The target is TrmB, a transcriptional regulator, or possibly one domain of it: MIDFACKEFEIDAVVKCSLNLTRADLQILKYFIENDEKYHTAENISTSLNFDLSTAQKTVKKLHEKQILIRLQSNLDGGGYVFVYKVKSKKEIKDIIMSTVQSWIRRLENELEIWADDK

The starting binder is a nanobody: QVQLQESGGGLVQAGGSLRLSCAASGRKITFLDMGWYRQAPGKERELVATIDSQGDTFYADSVRGRFTIARDNAKNTVYLQMNSLNPEDTAVYYCNAFWVSGKGTSLYQYWGQGTQVTVSS

Folding the sequences together gives this model.
Amino acid sequence: MIDFACKEFEIDAVVKCSLNLTRADLQILKYFIENDEKYHTAENISTSLNFDLSTAQKTVKKLHEKQILIRLQSNLDGGGYVFVYKVKSKKEIKDIIMSTVQSWIRRLENELEIWADDK
Amino acid sequence: QVQLQESGGGLVQAGGSLRLSCAASGRKITFLDMGWYRQAPGKERELVATIDSQGDTFYADSVRGRFTIARDNAKNTVYLQMNSLNPEDTAVYYCNAFWVSGKGTSLYQYWGQGTQVTVSS
């Protein structure tokens, strides 16, 4: 939810709010951005940032569903597979955030129009 | 272990096309995730496209609709078809491969030497 008191406008807070991220989600996203050429498994994230594996798994699934991470299915040499994740560019992330906010603005306008015309 | 050799770069006019090839040796690409990165002078290297071992693809927004990545497992080669080129596509293009060992405990990454693509206006 966006807070209209924009005096505290900071990029970390904007990213966290617009993407509905927890504090752990944001820390993991920042780690991906700092290591933007690398691919990571959930296990790698868990170990590198000292999060529970379940937390890392939830976060990478969430960020992939929001299209912030790309996901690859890597076949293991002995059979089976694992998912690996990489972050998209800051430009691409910016576009996703902007699209989300613009969609919300259009919905707000429609809802306010209906409310204003009620009766 | 895995060696990647790019080819197909060169000079092309804006609006033109090029097809890059990345020949792999030392390992079958059927077990690799493959991709293309590029680096323009003074810029950070950026992802262009990936294709995973299942054939699913990803494209950076800047190239979506213009570039196509494809794998040919029989020839152990990955291709990047680049259409509608513009001067902003000028860069060294690198082939990249990933392989994961164990239960995600080791990730191996391989890079080619790069091939220059120059798009003139």

Residues are numbered sequentially along each chain, without an antibody numbering scheme. The site centers on target strands carrying Ile70, Leu72 through Leu76, Val82, Val84 and Lys86, bordered by loop residues Asp36 through Thr41, Asp77 and Lys88. All three binder CDRs reach it, along with part of the framework. Every structure and outcome here is a computed prediction, untested by experiment.

What happens if we make Gly102→Arg and Gly104→Pro in the binder's CDR3? The modelled interaction gets far weaker. Gly102 had grazed target Leu76, and the Gly104 backbone had hydrogen-bonded to target Thr41, but now no reliable pose emerges. Added bulk or lost flexibility could be responsible, and this candidate cannot separate them. The starting design remains the current lead.

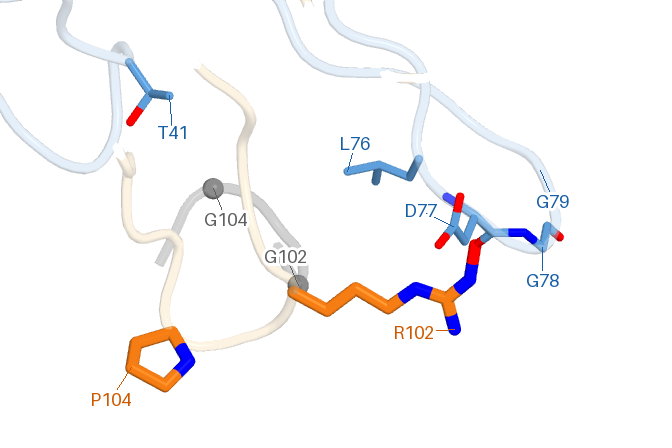
Gly102→Arg and Gly104→Pro near target Thr41, Leu76 and Asp77, with old side chains gray, new ones orange and target residues blue. These views use one predicted model apiece and draw its polar contacts as dashes; the text goes by what most predictions agree on, which may be fewer bonds.

How does Phe98→Asp, also in CDR3, fare? It is computed to be strongly unfavorable. The phenylalanine rested against target Tyr39, whereas the aspartate version finds no dependable placement. A carboxylate is probably costly to bury against an aromatic ring.

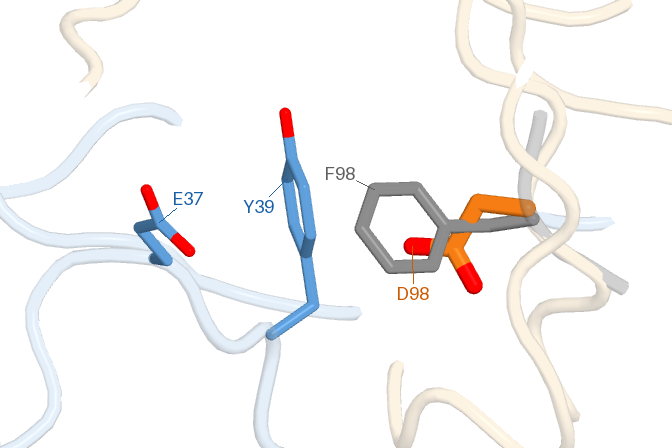
Phe98→Asp laid onto the earlier pose, beside target Glu37 and Tyr39.

What about Phe98→Gln together with Val100→Ile? This candidate is far inferior by the score. The binder's Phe98 lay on target Tyr39 and its Val100 on target Ser74, Leu76 and Val82, but the new complex is too uncertain to read. Either a polar amide at the first position or an extra carbon at the second might be at fault.

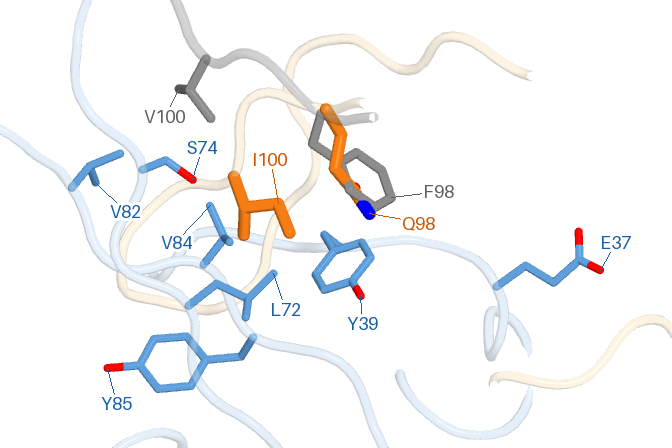
Phe98→Gln and Val100→Ile laid onto the earlier pose, near target Tyr39, Ser74, Val82 and Val84.

Suppose we pair Phe31→Tyr in CDR1 with Phe98→Ser? The result is computed to be very unfavorable. Binder Phe31 had no consistent partner, Phe98 had target Tyr39, and the candidate has no trustworthy pose. Neither change is isolated, but every polar replacement at 98 so far accompanies a steep drop, suggesting a need for nonpolar surface there.

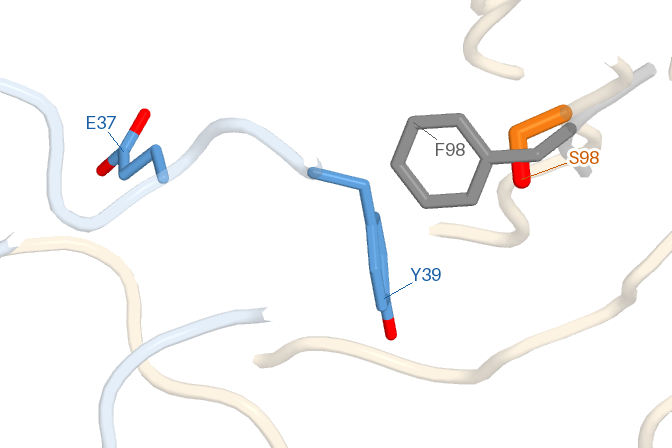
Phe98→Ser beside target Glu37 and Tyr39.

Does Gln54→Asn in CDR2 make a difference? The score is essentially unchanged. Glutamine leaned on target Gln73, while the shorter amide only brushes Gln73 and Asn75, so that extra reach seems to matter little. The current lead stays.

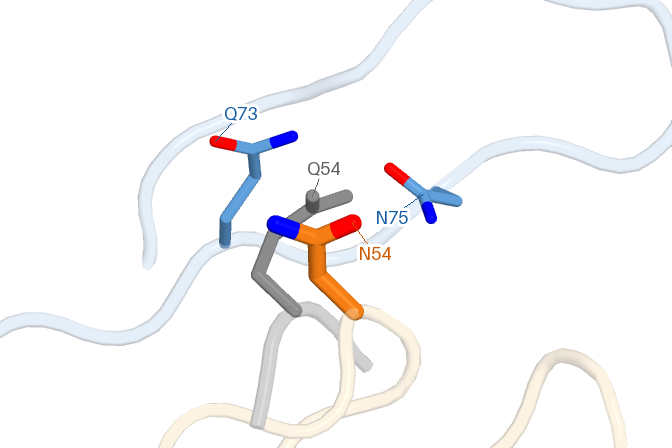
Gln54→Asn beside target Gln73 and Asn75.

And Arg27→Lys in CDR1? It is computed to be favorable, and this candidate becomes the current lead. Both residues form a salt bridge with target Asp77, so a positive charge continues to meet the acidic loop. The contacts do not explain the preference for lysine.

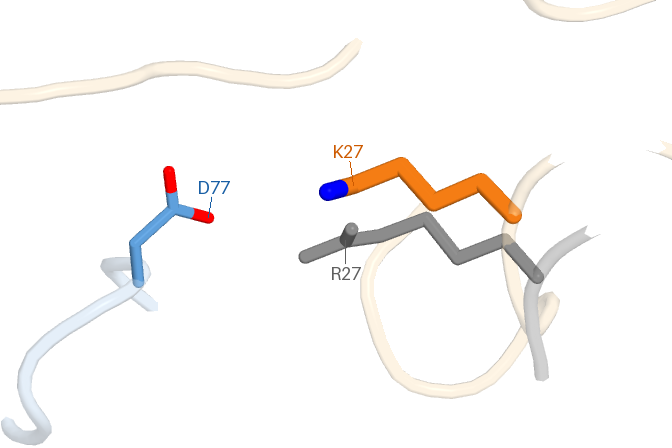
Arg27→Lys facing target Asp77.

What does Asp52→Tyr do in CDR2? It makes the modelled interaction much weaker. Aspartate sat against target Leu72 and hydrogen-bonded to the backbone of Gln73, but with tyrosine the binder has no convincing placement. A large ring probably cannot fit where a short polar group meets the strand's edge.

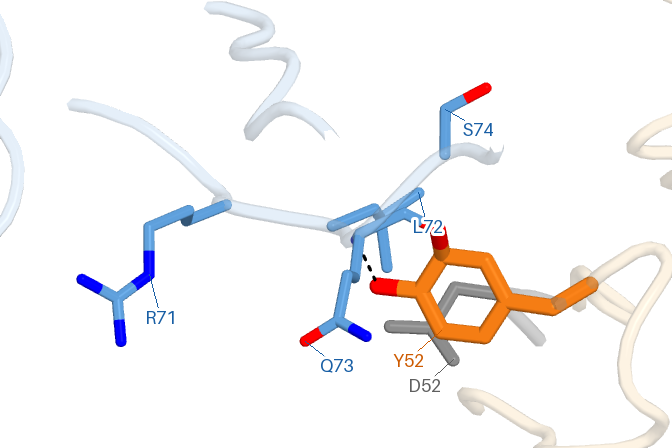
Asp52→Tyr near target Arg71, Leu72, Gln73 and Ser74.

Where does Asp33→Ser in CDR1 leave us? It leaves us about level by the score. Aspartate touched and hydrogen-bonded to target Ser74, whereas serine merely skims target Leu72 and Gln73. That hydrogen bond appears dispensable, though the current lead keeps Asp33.

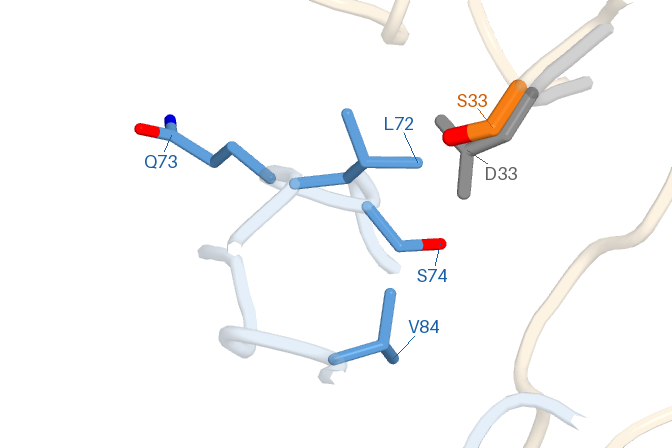
Asp33→Ser near target Leu72, Gln73, Ser74 and Val84.

What comes of Val100→His in CDR3? The change is computed to be highly unfavorable. Valine nestled among target Ser74, Leu76 and Val82, and histidine yields no reliable complex. This mostly nonpolar spot seems to suit a compact aliphatic group better than a larger, polar ring.

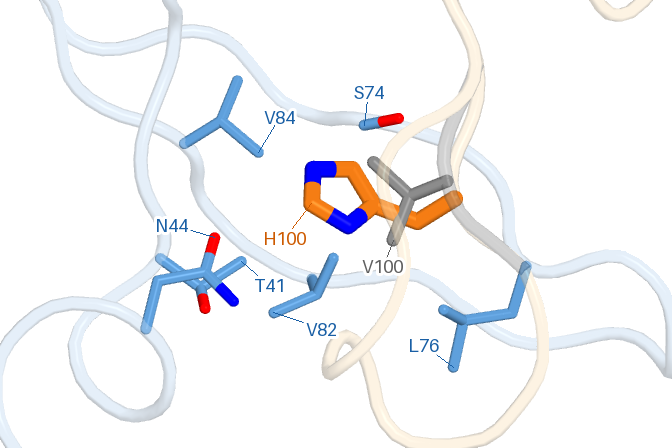
Val100→His among target Ser74, Leu76, Val82 and Val84.

How about Gln54→Asn again, now with Phe58→Tyr in CDR2? The pair is superior by the score, and both changes enter the current lead. Binder residue 54 still lies against target Gln73 but gives up a hydrogen bond to Asn75, while Tyr58 covers target Ile70 and Lys88 as phenylalanine did.

Elsewhere, binder Phe31 settles onto target Leu76 and Asp77, binder Ser53 gains a backbone-to-backbone hydrogen bond with target Gln73, and binder Asp61 is no longer close to the like-charged target Asp95. Since Gln54→Asn was neutral on an earlier design, the tyrosine may matter more, but it is never tested alone.

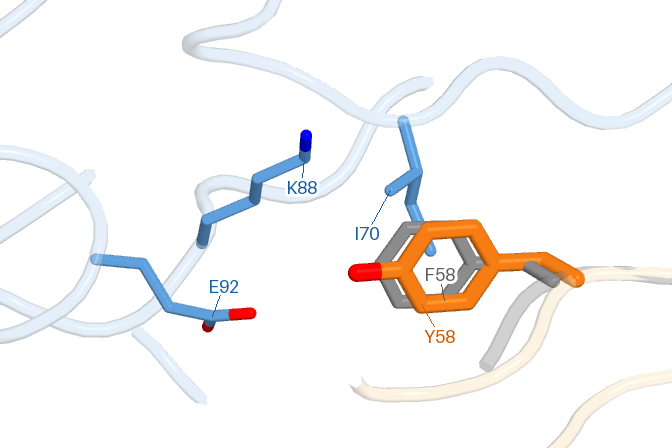
Phe58→Tyr near target Ile70, Lys88 and Glu92.

What if CDR3 takes Asn96→Ile and Leu107→Ile? The modelled interaction holds about steady, and neither change is kept. Binder residue 96 only grazes target Tyr39 in either form, while residue 107 moves from target Tyr39 to His40. One modest contact apparently substitutes for another.

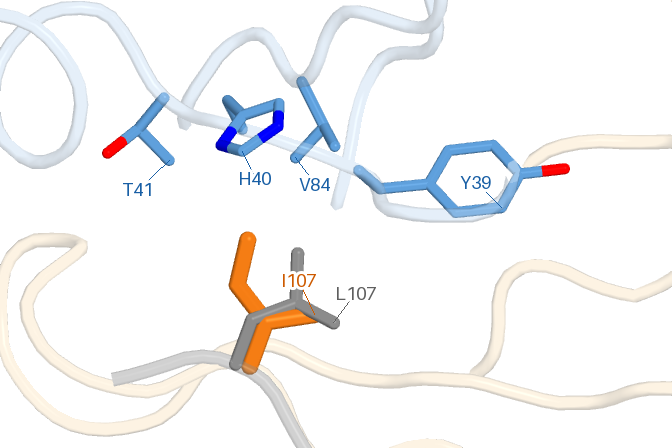
Leu107→Ile near target Tyr39, His40, Thr41 and Val84.

How does the design respond to Ser53→Asp in CDR2? The modelled interaction gets weaker. Serine made hydrogen bonds with target Gln73 and Asn75. Aspartate touches target Ser74 and Asn75 and still bonds to the Asn75 backbone, but the Gln73 links vanish. The binder's Phe31 also leaves target Leu76 and Asp77, and its Asp33 stops packing against target Ser74. Serine's small size and ability to donate a hydrogen bond probably help seat both loops.

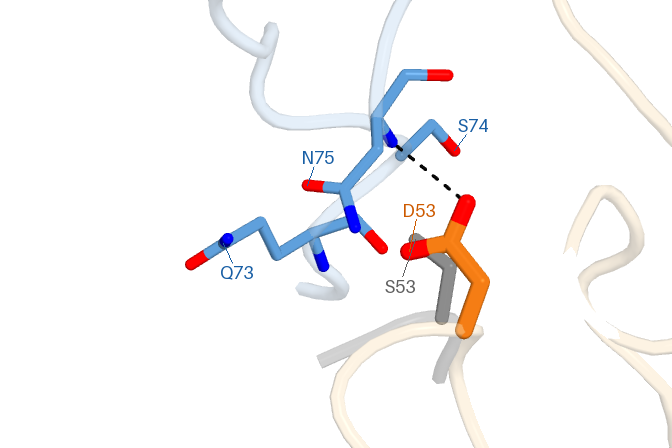
Ser53→Asp beside target Gln73, Ser74 and Asn75.

What do we get from Phe31→His with Asn54→Ser? The computed outcome is roughly a tie, so the current lead stands. Phenylalanine rested on target Leu76 and Asp77, while histidine only lightly touches those two and Asn75. Serine keeps the asparagine's contact with target Gln73. Both binder positions look tolerant, unless the effects cancel.

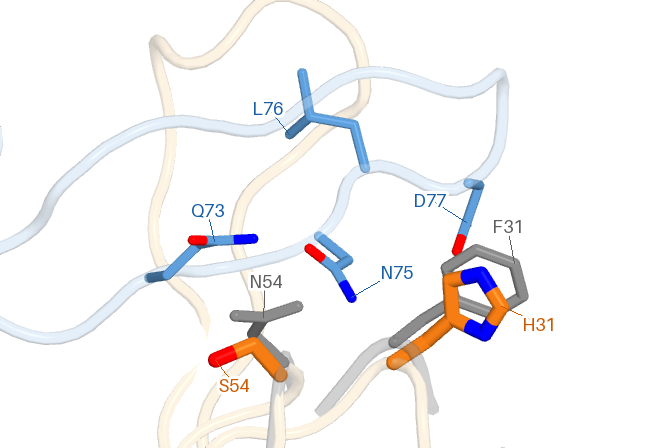
Phe31→His and Asn54→Ser along target Gln73, Asn75, Leu76 and Asp77.

And Leu107→Phe in CDR3? This one is inferior by the score. Leucine lay against target Tyr39, whereas the ring reaches target His40, Thr41 and Asn44 instead, and binder Gln109 loses its hydrogen bond to the backbone of target Glu37. Isoleucine also left Tyr39 without an evident cost, so the ring's bulk is the likelier problem.

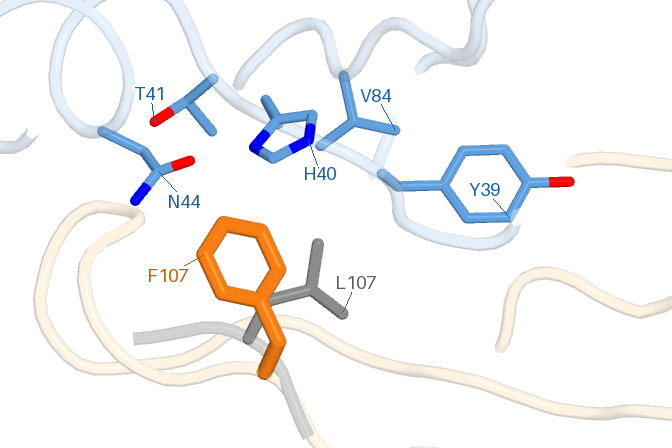
Leu107→Phe near target Tyr39, His40, Thr41 and Asn44.

Does Gly104→Ala in CDR3 shift the balance? It is computed to be neutral and is not adopted. In the current lead, the glycine just skims target Thr41 and Glu43. Alanine makes a backbone hydrogen bond to Thr41 and touches target Val82, a reminder that new contacts need not improve a prediction.

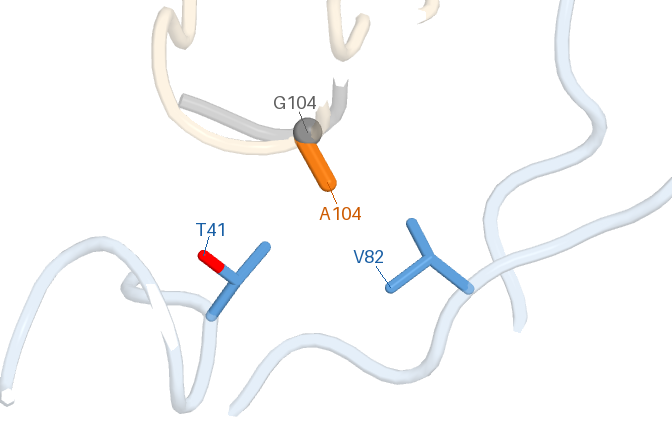
Gly104→Ala beside target Thr41 and Val82.

What happens with Phe98→Leu? The modelled interaction gets stronger, and the change joins the current lead. Phenylalanine was by now touching target Tyr39, Leu72 and Val84, and leucine retains Tyr39 and Val84. Binder Leu107 gains contact with target His40 and binder Gln109 with target Tyr39, although Ser53 loses its backbone-to-backbone bond with target Gln73. Set beside aspartate, glutamine and serine, this suggests that position 98 needs hydrophobicity but no ring. The smaller leucine may let CDR3 settle closer.

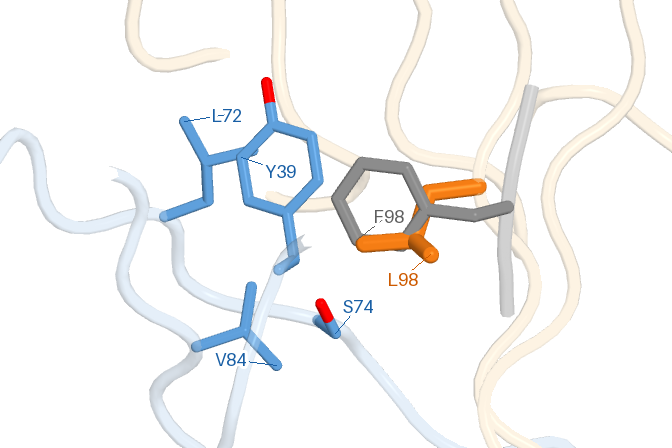
Phe98→Leu near target Tyr39, Leu72, Ser74 and Val84.

What does Gly104→Pro do on its own? The score hardly moves, and glycine stays. It lightly touched target Thr41, Leu76 and Val82, while proline has no lasting partner. This tolerance points toward Gly102→Arg, or the combination, as the trouble in the first candidate, though the surrounding design has since changed.

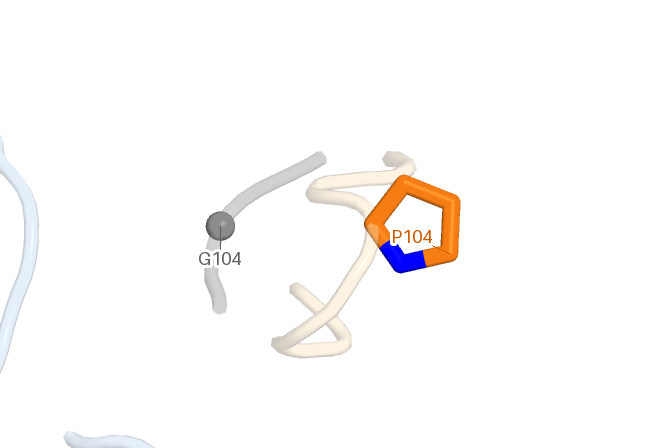
Gly104→Pro, with the old binder laid onto the new pose and no target residue near enough to draw.

And what of Gln109→Gly in CDR3? The modelled interaction is much the same, and the change is not retained. Glutamine hydrogen-bonded to the backbone of target Glu37 and lay on Tyr39, and glycine does neither. Binder Leu98, Leu107 and Trp111 also lose contact with target Val84, His40 and Glu37, respectively. The contacts do not reveal why these losses cost so little.

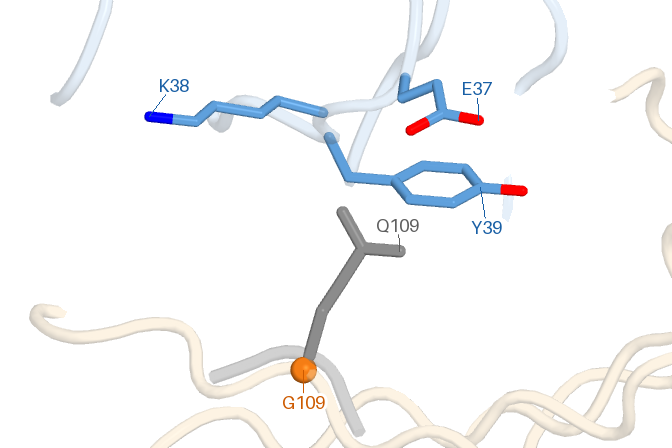
Gln109→Gly near target Glu37, Lys38 and Tyr39.

The best design overall carries Arg27→Lys, Gln54→Asn, Phe58→Tyr and Phe98→Leu. It is far superior to the start by the score, and its interface is predicted with confidence: QVQLQESGGGLVQAGGSLRLSCAASGKKITFLDMGWYRQAPGKERELVATIDSNGDTYYADSVRGRFTIARDNAKNTVYLQMNSLNPEDTAVYYCNALWVSGKGTSLYQYWGQGTQVTVSS

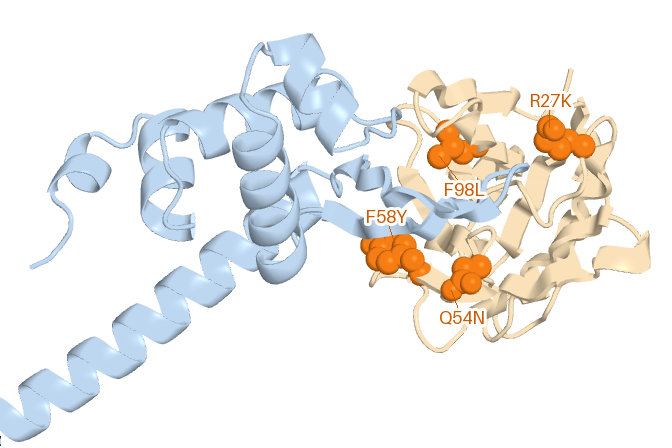
The final complex, with the target pale blue, the binder pale orange and the side chains that differ from the start as orange spheres.

So what does this target want from a binder? The predictions favor compact hydrophobic residues in CDR3: Leu98 against target Tyr39 and Val84, Val100 against Ser74, Leu76 and Val82, and an aliphatic residue at 107 beside Tyr39 and His40. In CDR2, they favor short polar Asp52 and Ser53 bonding to the target backbone around Gln73 and Asn75, with Tyr58 over Ile70 and Lys88. Binder Lys27 pairs with target Asp77. In the framework, left unvaried, Arg45 pairs with target Glu37, and Tyr37 and Leu47 rest on target Lys86.

Binder positions 31, 33, 54, 96, 104 and 109 appear more forgiving. The predictions argue against polar or charged residues at 98, aspartate at 53, the bulky rings tried at 52, 100 and 107, and, less certainly, arginine at 102.